# Side-chain swaps in a minibinder against 4-carboxymuconolactone decarboxylase

The starting design is a 65-residue helical minibinder modelled against a bacterial 4-carboxymuconolactone decarboxylase. All structures and binding effects described here are computed, not measured in a laboratory.

Target sequence: MAQDSYQKGLDKLMEYTLTSNDDISTHLKITEDLKDLAPDVGKYIIEFAYGDIYSRPGLTNKQRALVTISSLVTQGTEPQLELHLNTGLTAGLEPNEIVESIIQLIPYTGFPRVLNALSVAKKVFAQRDVEVEADEKELVENK

Starting binder sequence: SLLSETEQREAEKAVAKIKAGEMSEKGAINFLSFMELVSNPEASDTEEAKERFRKILEELYKASQ

Predicted structure:
Amino acid sequence: MAQDSYQKGLDKLMEYTLTSNDDISTHLKITEDLKDLAPDVGKYIIEFAYGDIYSRPGLTNKQRALVTISSLVTQGTEPQLELHLNTGLTAGLEPNEIVESIIQLIPYTGFPRVLNALSVAKKVFAQRDVEVEADEKELVENK
Amino acid sequence: SLLSETEQREAEKAVAKIKAGEMSEKGAINFLSFMELVSNPEASDTEEAKERFRKILEELYKASQ
Repeated sequence: MAQDSYQKGLDKLMEYTLTSNDDISTHLKITEDLKDLAPDVGKYIIEFAYGDIYSRPGLTNKQRALVTISSLVTQGTEPQLELHLNTGLTAGLEPNEIVESIIQLIPYTGFPRVLNALSVAKKVFAQRDVEVEADEKELVENK
Repeated sequence: SLLSETEQREAEKAVAKIKAGEMSEKGAINFLSFMELVSNPEASDTEEAKERFRKILEELYKASQ
């Protein structure tokens, strides 16, 4: 039986919230804050974003998270960046991969956006009790 | 109010994943609470939703033993 977009969205979103300490807390906060103003926005997030777009074949959850993070860093939308850094870790991004992806954006979006994004990433890593091992071993190995 | 068909289904899925070690209880509570805030016009308090689903998951977990 074919699932509708809302059910597909719930299924896909669950894949990003499996290990969650804070994977979805920003969605909760935003939905609560907007309840009296725009109650249907959360439904569109589930069914359109997760049900229709995220559920397309061709990219893994990890790959989708990198694309999403890059866009949000560039836009400077930090509450959404915080959310997608969390779901990106759940999808299998390593802390070093996130940091390198954000640094990669310096030539295209500049230092202010990147410095702000790194501060958000530091907050998320602390909340999830993970660390970046930015040691000389990895830099030597990449030579 | 009573659990919707969708809430029942998603809560049972979450319990199955918790039992399999694939999902944390906190993650399940957050996911189900988000779903409720989105779908239930009368749900407006995150902490109430979390407490409701904590109890529901506890009951479903016991029933599945």

The binder's second helix lies across the middle of the site. Its Phe31 rests against target Leu10, Leu13 and Met14, its Phe34 sits among residues including target Leu13, Ile24 and Leu28, and its Val38 meets target Gly42, Lys43 and Ile46.

On one flank, binder helix 1 reaches target Gln7 and Asp11, and the following loop runs along a target loop around Leu18. On the other, the binder's next loop and helix 3 meet target Lys35 and Glu32. Each variant is made from the running best, initially this design, and compared with it.

## G27N and N30D

Both swaps lie in helix 2. Binder Gly27 only grazes target Thr17 and Ser20, while Asn30 lies against target Ile24 and Leu28.

The pair is predicted to strengthen binding and becomes the running best. Asn27 hydrogen-bonds to the target backbone at Leu18 and Asn21 and touches target Ile24. Asp30 keeps the old contacts and, like binder Lys26, gains a hydrogen bond to target Ser25. These polar links probably anchor the helix, though neither swap can be credited alone.

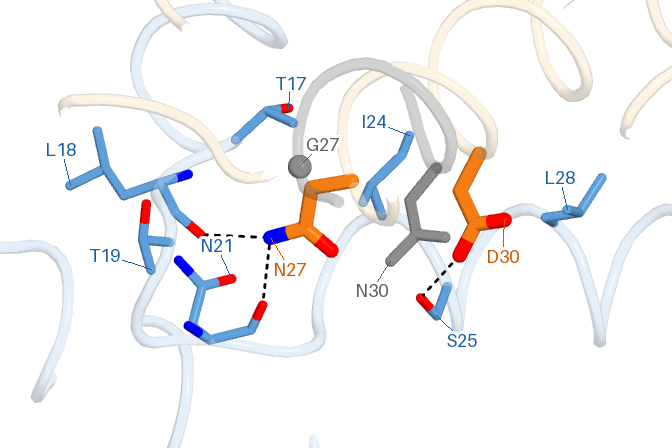
G27N and N30D near target Leu18, Asn21, Ile24 and Ser25, with old side chains gray, new ones orange and target residues blue. Throughout, dashed lines are the polar contacts of just the one model drawn; the description keeps to bonds found in a majority of the models.

## K17R and L37V

Binder Lys17, in helix 1, touches target Met14. Leu37, in helix 2, contacts target Thr31, Glu32 and Lys35, with a backbone hydrogen bond to that lysine.

Predicted binding is essentially unchanged, so neither swap is kept. Arg17 adds hydrogen bonds to the target backbone at Met14 and Thr17, while the shorter Val37 trades the leucine's contacts for target Leu28. A gain may offset a loss, or both swaps may be neutral.

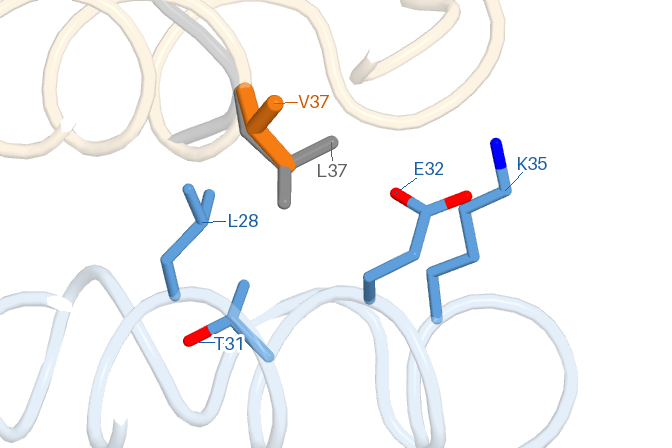
L37V with target Leu28, Thr31, Glu32 and Lys35.

## F34D

In the running best, binder Phe34 projects from helix 2 among target Leu13, Ile24, His27, Leu28, Thr31, Gly42, Ile45 and Ile46.

Aspartate here is predicted to destabilize the complex severely and is discarded. The variant cannot be placed reliably on the target. The likely cause is that a small charged group neither fills this largely nonpolar pocket nor readily sheds its water to enter it.

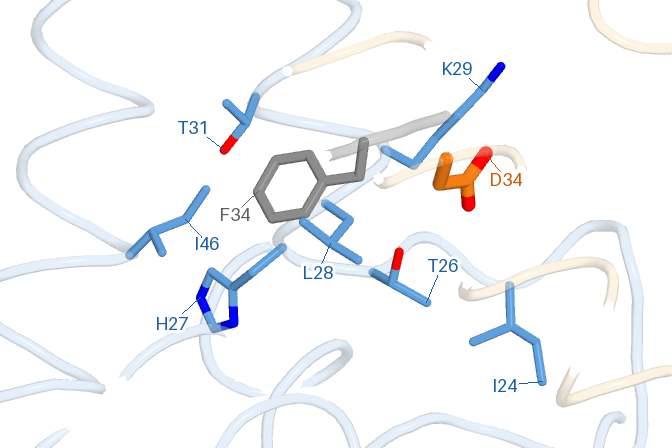
F34D with target Ile24, His27, Leu28, Thr31 and Ile46.

## F31D

Binder Phe31, one helical turn away, covers target Leu10, Leu13, Met14, Thr17 and Ile24.

Swapping it for aspartate is predicted to weaken binding greatly, and the phenylalanine stays. No dependable bound arrangement emerges. Leucine and methionine side chains offer a carboxylate no good partners, so this patch probably needs hydrophobic cover.

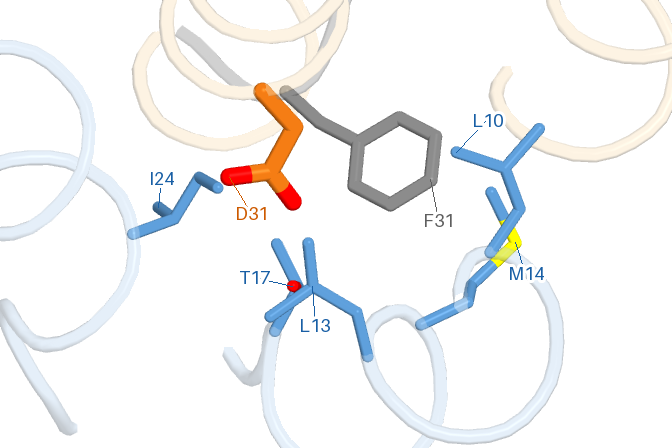
F31D overlaid on the earlier design's pose, with target Leu10, Leu13, Met14, Thr17 and Ile24.

## K17Q and D30S

Binder Lys17 leans on target Met14. Asp30 contacts target Ile24, Ser25 and Leu28 and hydrogen-bonds to the serine.

Together the swaps are predicted to weaken binding substantially and are dropped. Gln17 touches target Leu18 instead, and Ser30 hardly reaches the target. The hydrogen bonds from binder positions 26 and 30 to target Ser25 both disappear. Serine may be too short to maintain that anchor, although K17Q could share the blame.

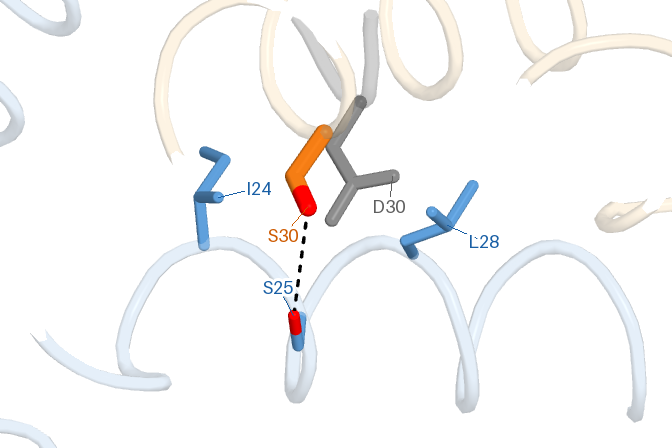
D30S with target Ile24, Ser25 and Leu28.

## F31L and L37E

This variant changes two helix 2 residues: Phe31, on the patch around target Leu13, and Leu37, beside target Thr31, Glu32 and Lys35.

It is predicted to destabilize the complex strongly and is not retained. Leu31 reaches only target Met14 and Ile24, while Glu37 lies against target Leu28, Thr31 and Glu32. Reduced hydrophobic coverage and a new negative charge near target Glu32 are both plausible costs.

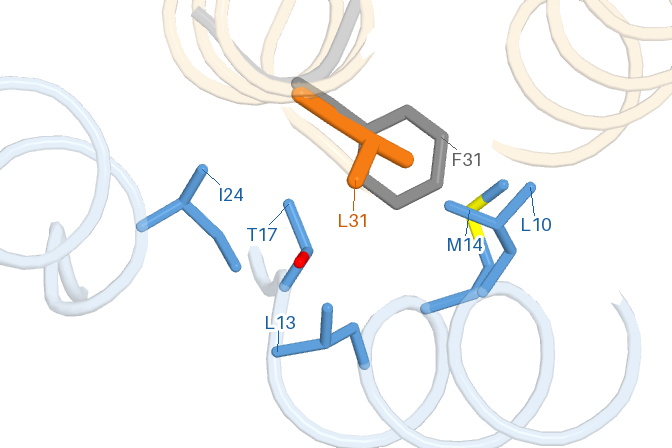
F31L with target Leu10, Leu13, Met14, Thr17 and Ile24.

## E22Q and P41Y

These swaps fall in binder loops. Glu22 hydrogen-bonds through its backbone to target Thr19, and Pro41 just brushes target Lys35.

The pair is predicted to leave the complex about as stable as before, and the running best stands. Gln22 preserves the bonds, which do not use its side chain. Tyr41 meets target Pro39, while target Lys35 exchanges its bonds to binder Leu37 and Asn40 for one to binder Ser44, apparently without net benefit.

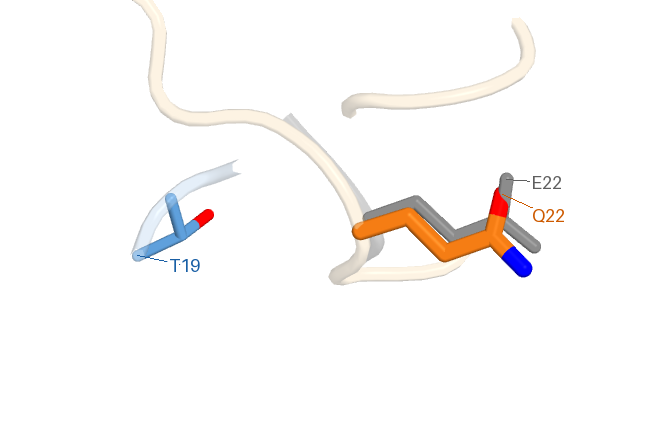
E22Q beside target Thr19.

## N27I and F34P

In helix 2, binder Asn27 bonds to the target backbone at Leu18 and Asn21, and Phe34 fills the pocket around target His27 and Ile46.

This combination is predicted to weaken binding drastically and is set aside. Its placement is too uncertain to assign contacts. Isoleucine cannot make side-chain hydrogen bonds, and proline both removes the aromatic ring and tends to disrupt helices, so either could be responsible.

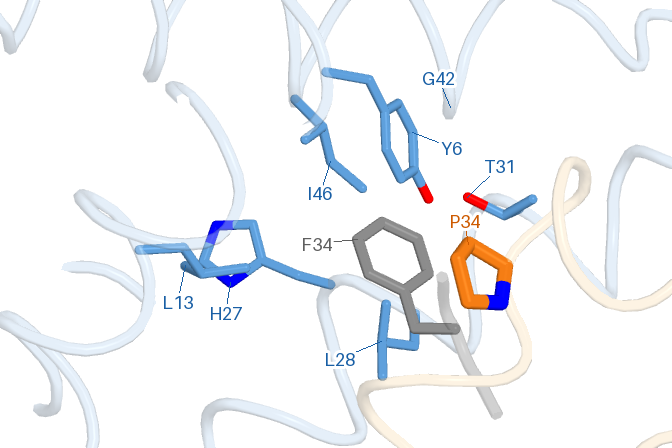
F34P with target Tyr6, Leu13, His27, Leu28, Thr31 and Ile46.

## E22D and D30Y

Binder Glu22 holds target Thr19 through the loop backbone, while Asp30 bonds to target Ser25 from helix 2.

The swaps are predicted to destabilize the complex greatly, and neither is carried forward. The model settles on no trustworthy arrangement. Tyrosine may be too bulky for the aspartate's place, but an effect of Asp22 on loop shape cannot be excluded.

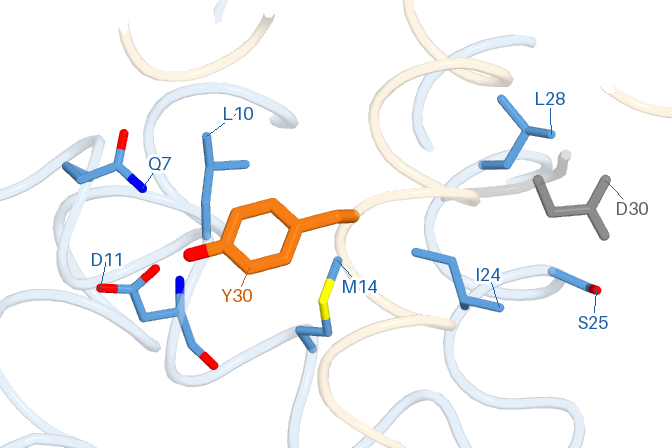
D30Y overlaid on the earlier design's pose, with target residues including Ile24, Ser25 and Leu28.

## R9N and V38L

Binder Arg9, in helix 1, hydrogen-bonds to target Gln7. Val38, in helix 2, fits against target Gly42, Lys43 and Ile46.

This variant is predicted to weaken binding sharply and is dropped. Asn9 makes no lasting target contact. Leu38 gains target Tyr6 but loses Ile46, and binder Phe31 loses target Leu13 and Thr17. The longer leucine may nudge the helix out of its seat, though the missing arginine bond may also matter.

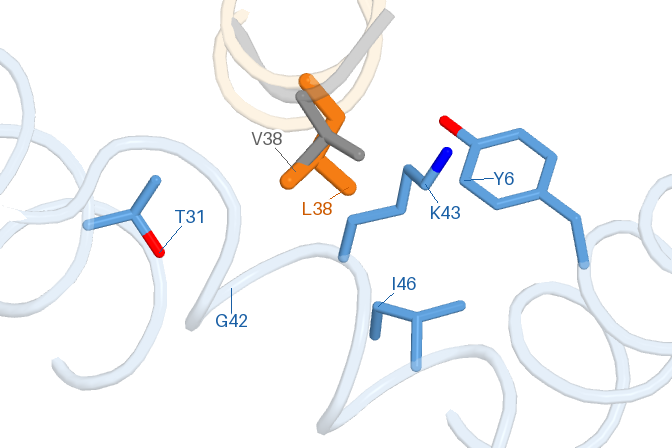
V38L with target Tyr6, Gly42, Lys43 and Ile46.

## L37G

This swap removes the side chain of binder Leu37, which lies along target Thr31, Glu32 and Lys35.

It is predicted to destabilize the complex severely, so the running best is unchanged. No reliable interface can be read from the model. Glycine offers little packing surface and favors helices poorly, and either property could explain the loss.

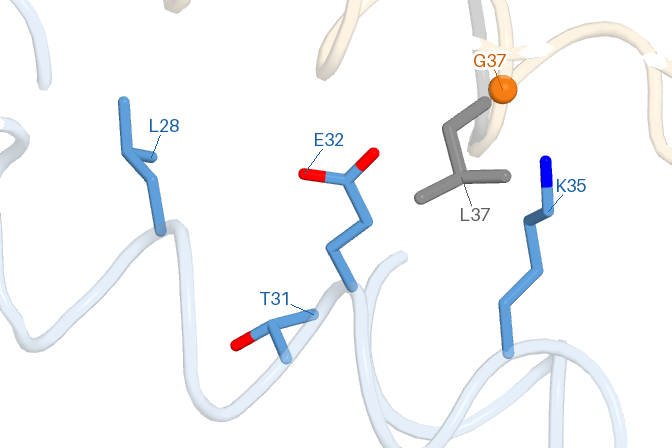
L37G with target Leu28, Thr31, Glu32 and Lys35.

## G21F and E22V

In the loop after helix 1, binder Gly21 skims target Thr19, and Glu22 bonds to the same residue through its backbone.

The pair is predicted to weaken binding greatly and is discarded, with its bound position unresolved. Glycine allows turns that other residues resist, and branched valine restricts the backbone, so the loop may lose the shape that pairs with the target.

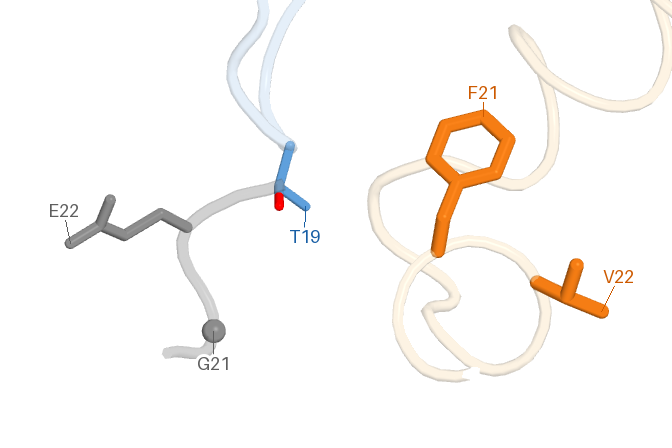
G21F and E22V overlaid on the earlier design's pose, beside target Thr19.

## K17I and F34L

Binder Lys17 touches target Met14 from helix 1, while Phe34 occupies the central pocket from helix 2.

These swaps are predicted to destabilize the complex strongly and are not kept. The new contacts cannot be assigned with confidence. Leucine is nonpolar but smaller than phenylalanine, so the pocket may need the full ring. That fits the aspartate and proline results, although K17I clouds the comparison.

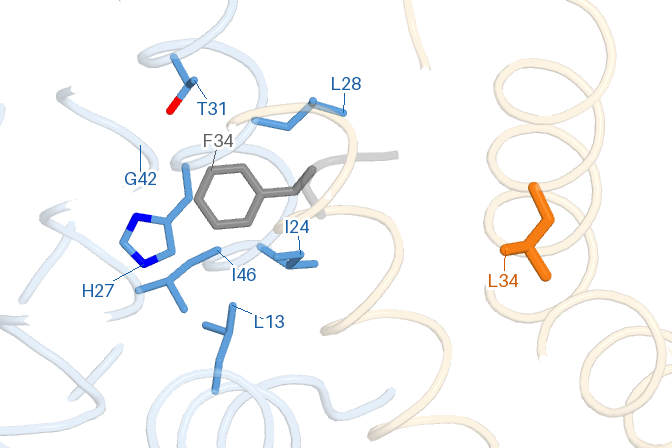
F34L overlaid on the earlier design's pose, with target Leu13, Ile24, His27, Leu28 and Ile46.

## M23S and T46H

Binder loop residue Met23 lies against target Met14 and Thr17 and makes a backbone bond to target Thr19. Thr46, in helix 3, touches target Leu28 and hydrogen-bonds to target Glu32.

Changing both is predicted to weaken binding by a wide margin, and the running best stands. The variant finds no convincing position. Serine may give up useful nonpolar contact, or histidine may crowd the target helix.

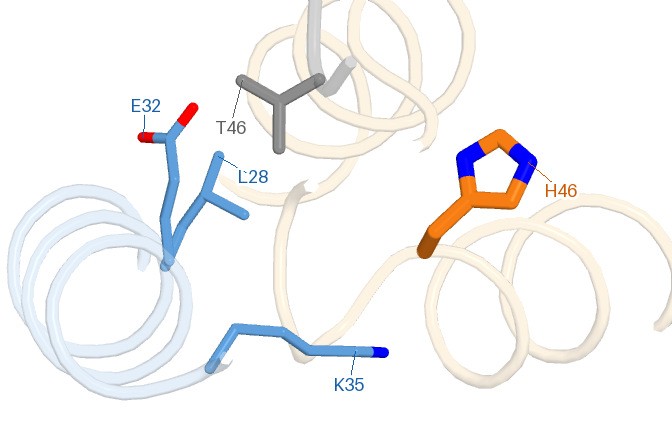
T46H overlaid on the earlier design's pose, with target Leu28, Glu32 and Lys35.

## L37M

Here unbranched methionine replaces binder Leu37, next to target Thr31, Glu32 and Lys35.

The swap is predicted to stabilize the complex and joins the running best. Met37 retains contact with target Glu32 and the backbone bond to Lys35. Elsewhere, binder Asn27 gains a hydrogen bond to the backbone of target Thr17 and binder Asp30 gains one to target Asn21, while other bonds are lost. The contacts do not clearly explain the gain, though a flexible nonpolar chain may let the helix settle more comfortably.

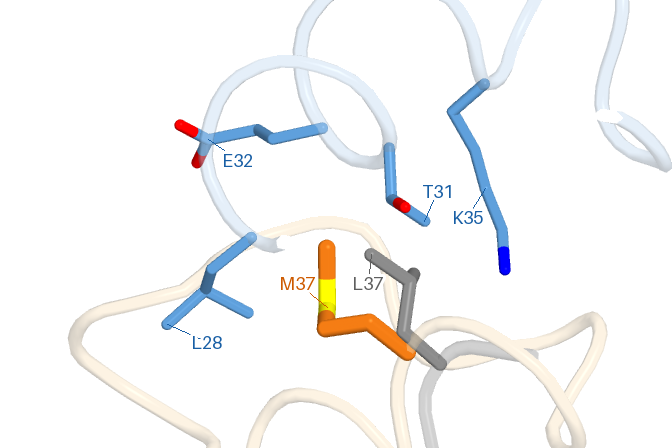
L37M with target Leu28, Thr31, Glu32 and Lys35.

## S33A

Binder Ser33, in helix 2, makes only glancing contact with target Leu28.

Alanine is predicted to weaken binding, so serine stays. Ala33 does rest against target Leu28, but binder Lys17 and Met23 lose touch with target Leu18 as the loop contacts rearrange. The cause is unclear, and the added nonpolar contact is evidently no guarantee of improvement.

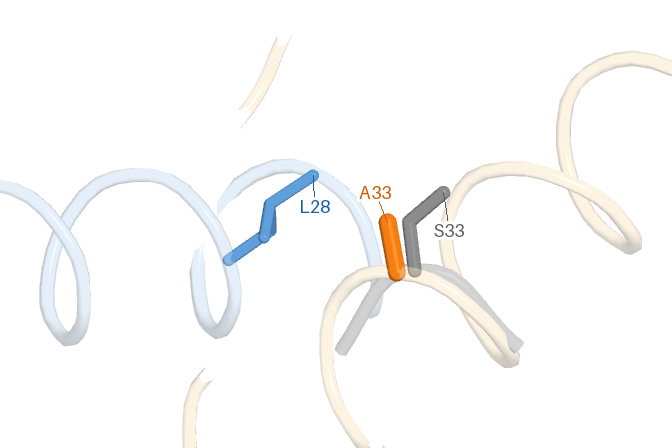
S33A beside target Leu28.

## E10Y and T46A

Binder Glu10, in helix 1, bonds to target Gln7 and touches Leu10, but sits near the like-charged target Asp11. Thr46, in helix 3, touches target Leu28 and bonds to Glu32 through both side chain and backbone.

The pair is predicted to strengthen binding and becomes the running best. Tyr10 hydrogen-bonds to target Asp11 and the Gln7 backbone, and lies over target Leu10 and Met14. Ala46 loses the side-chain bond but keeps the backbone one, touching target Leu28 and Glu32. Replacing charge repulsion with a hydrogen bond is a plausible source of the gain, although neither swap is tested alone.

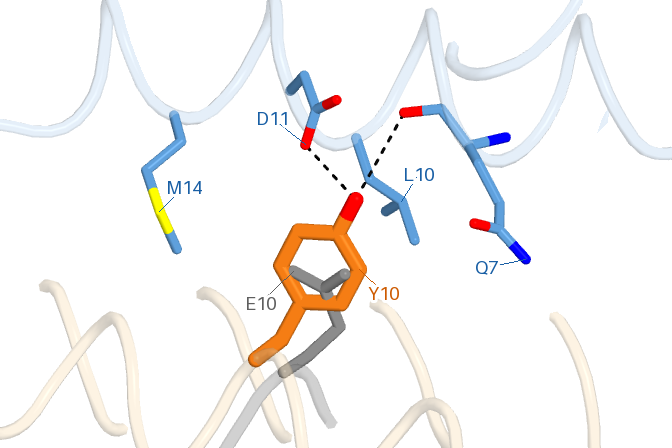
E10Y with target Gln7, Leu10, Asp11 and Met14.

## The design with E10Y, G27N, N30D, L37M and T46A

The overall best design carries these five swaps. Together they are predicted to strengthen binding greatly over the start, and the interface is modelled with confidence.

Final binder sequence: SLLSETEQRYAEKAVAKIKAGEMSEKNAIDFLSFMEMVSNPEASDAEEAKERFRKILEELYKASQ

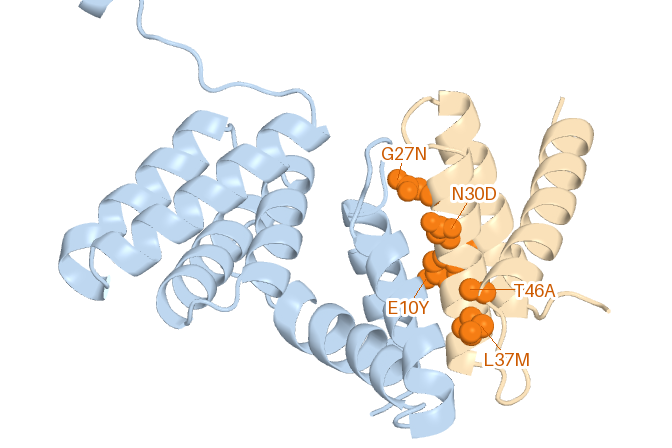
The whole final complex, with the target pale blue, the binder pale orange and side chains that differ from the start as orange spheres.

## What this target wants from a binder

The predictions favor large aromatic side chains at binder positions 31 and 34, covering the nonpolar surface around target Leu13 and Ile24. Every variant that replaces either phenylalanine fares far worse. Position 37 suits a nonpolar side chain, with methionine the best tried, and compact valine remains the safer choice at 38.

Around this core, the predictions favor well-matched hydrogen-bonding groups: Asn27 toward the target loop backbone, Asp30 toward target Ser25, and Tyr10 toward target Asp11. Small alanine is accommodated at binder position 46. These preferences come from paired swaps, so their individual weights are uncertain.

The clearest things to avoid are aspartate at binder position 31 or 34 and glycine at 37, with a smaller predicted penalty for alanine at 33. More tentatively, the predictions favor keeping proline out of helix 2, avoiding rings at 30 and 46, and preserving Gly21 and Met23 in the binder loop that pairs with the target backbone.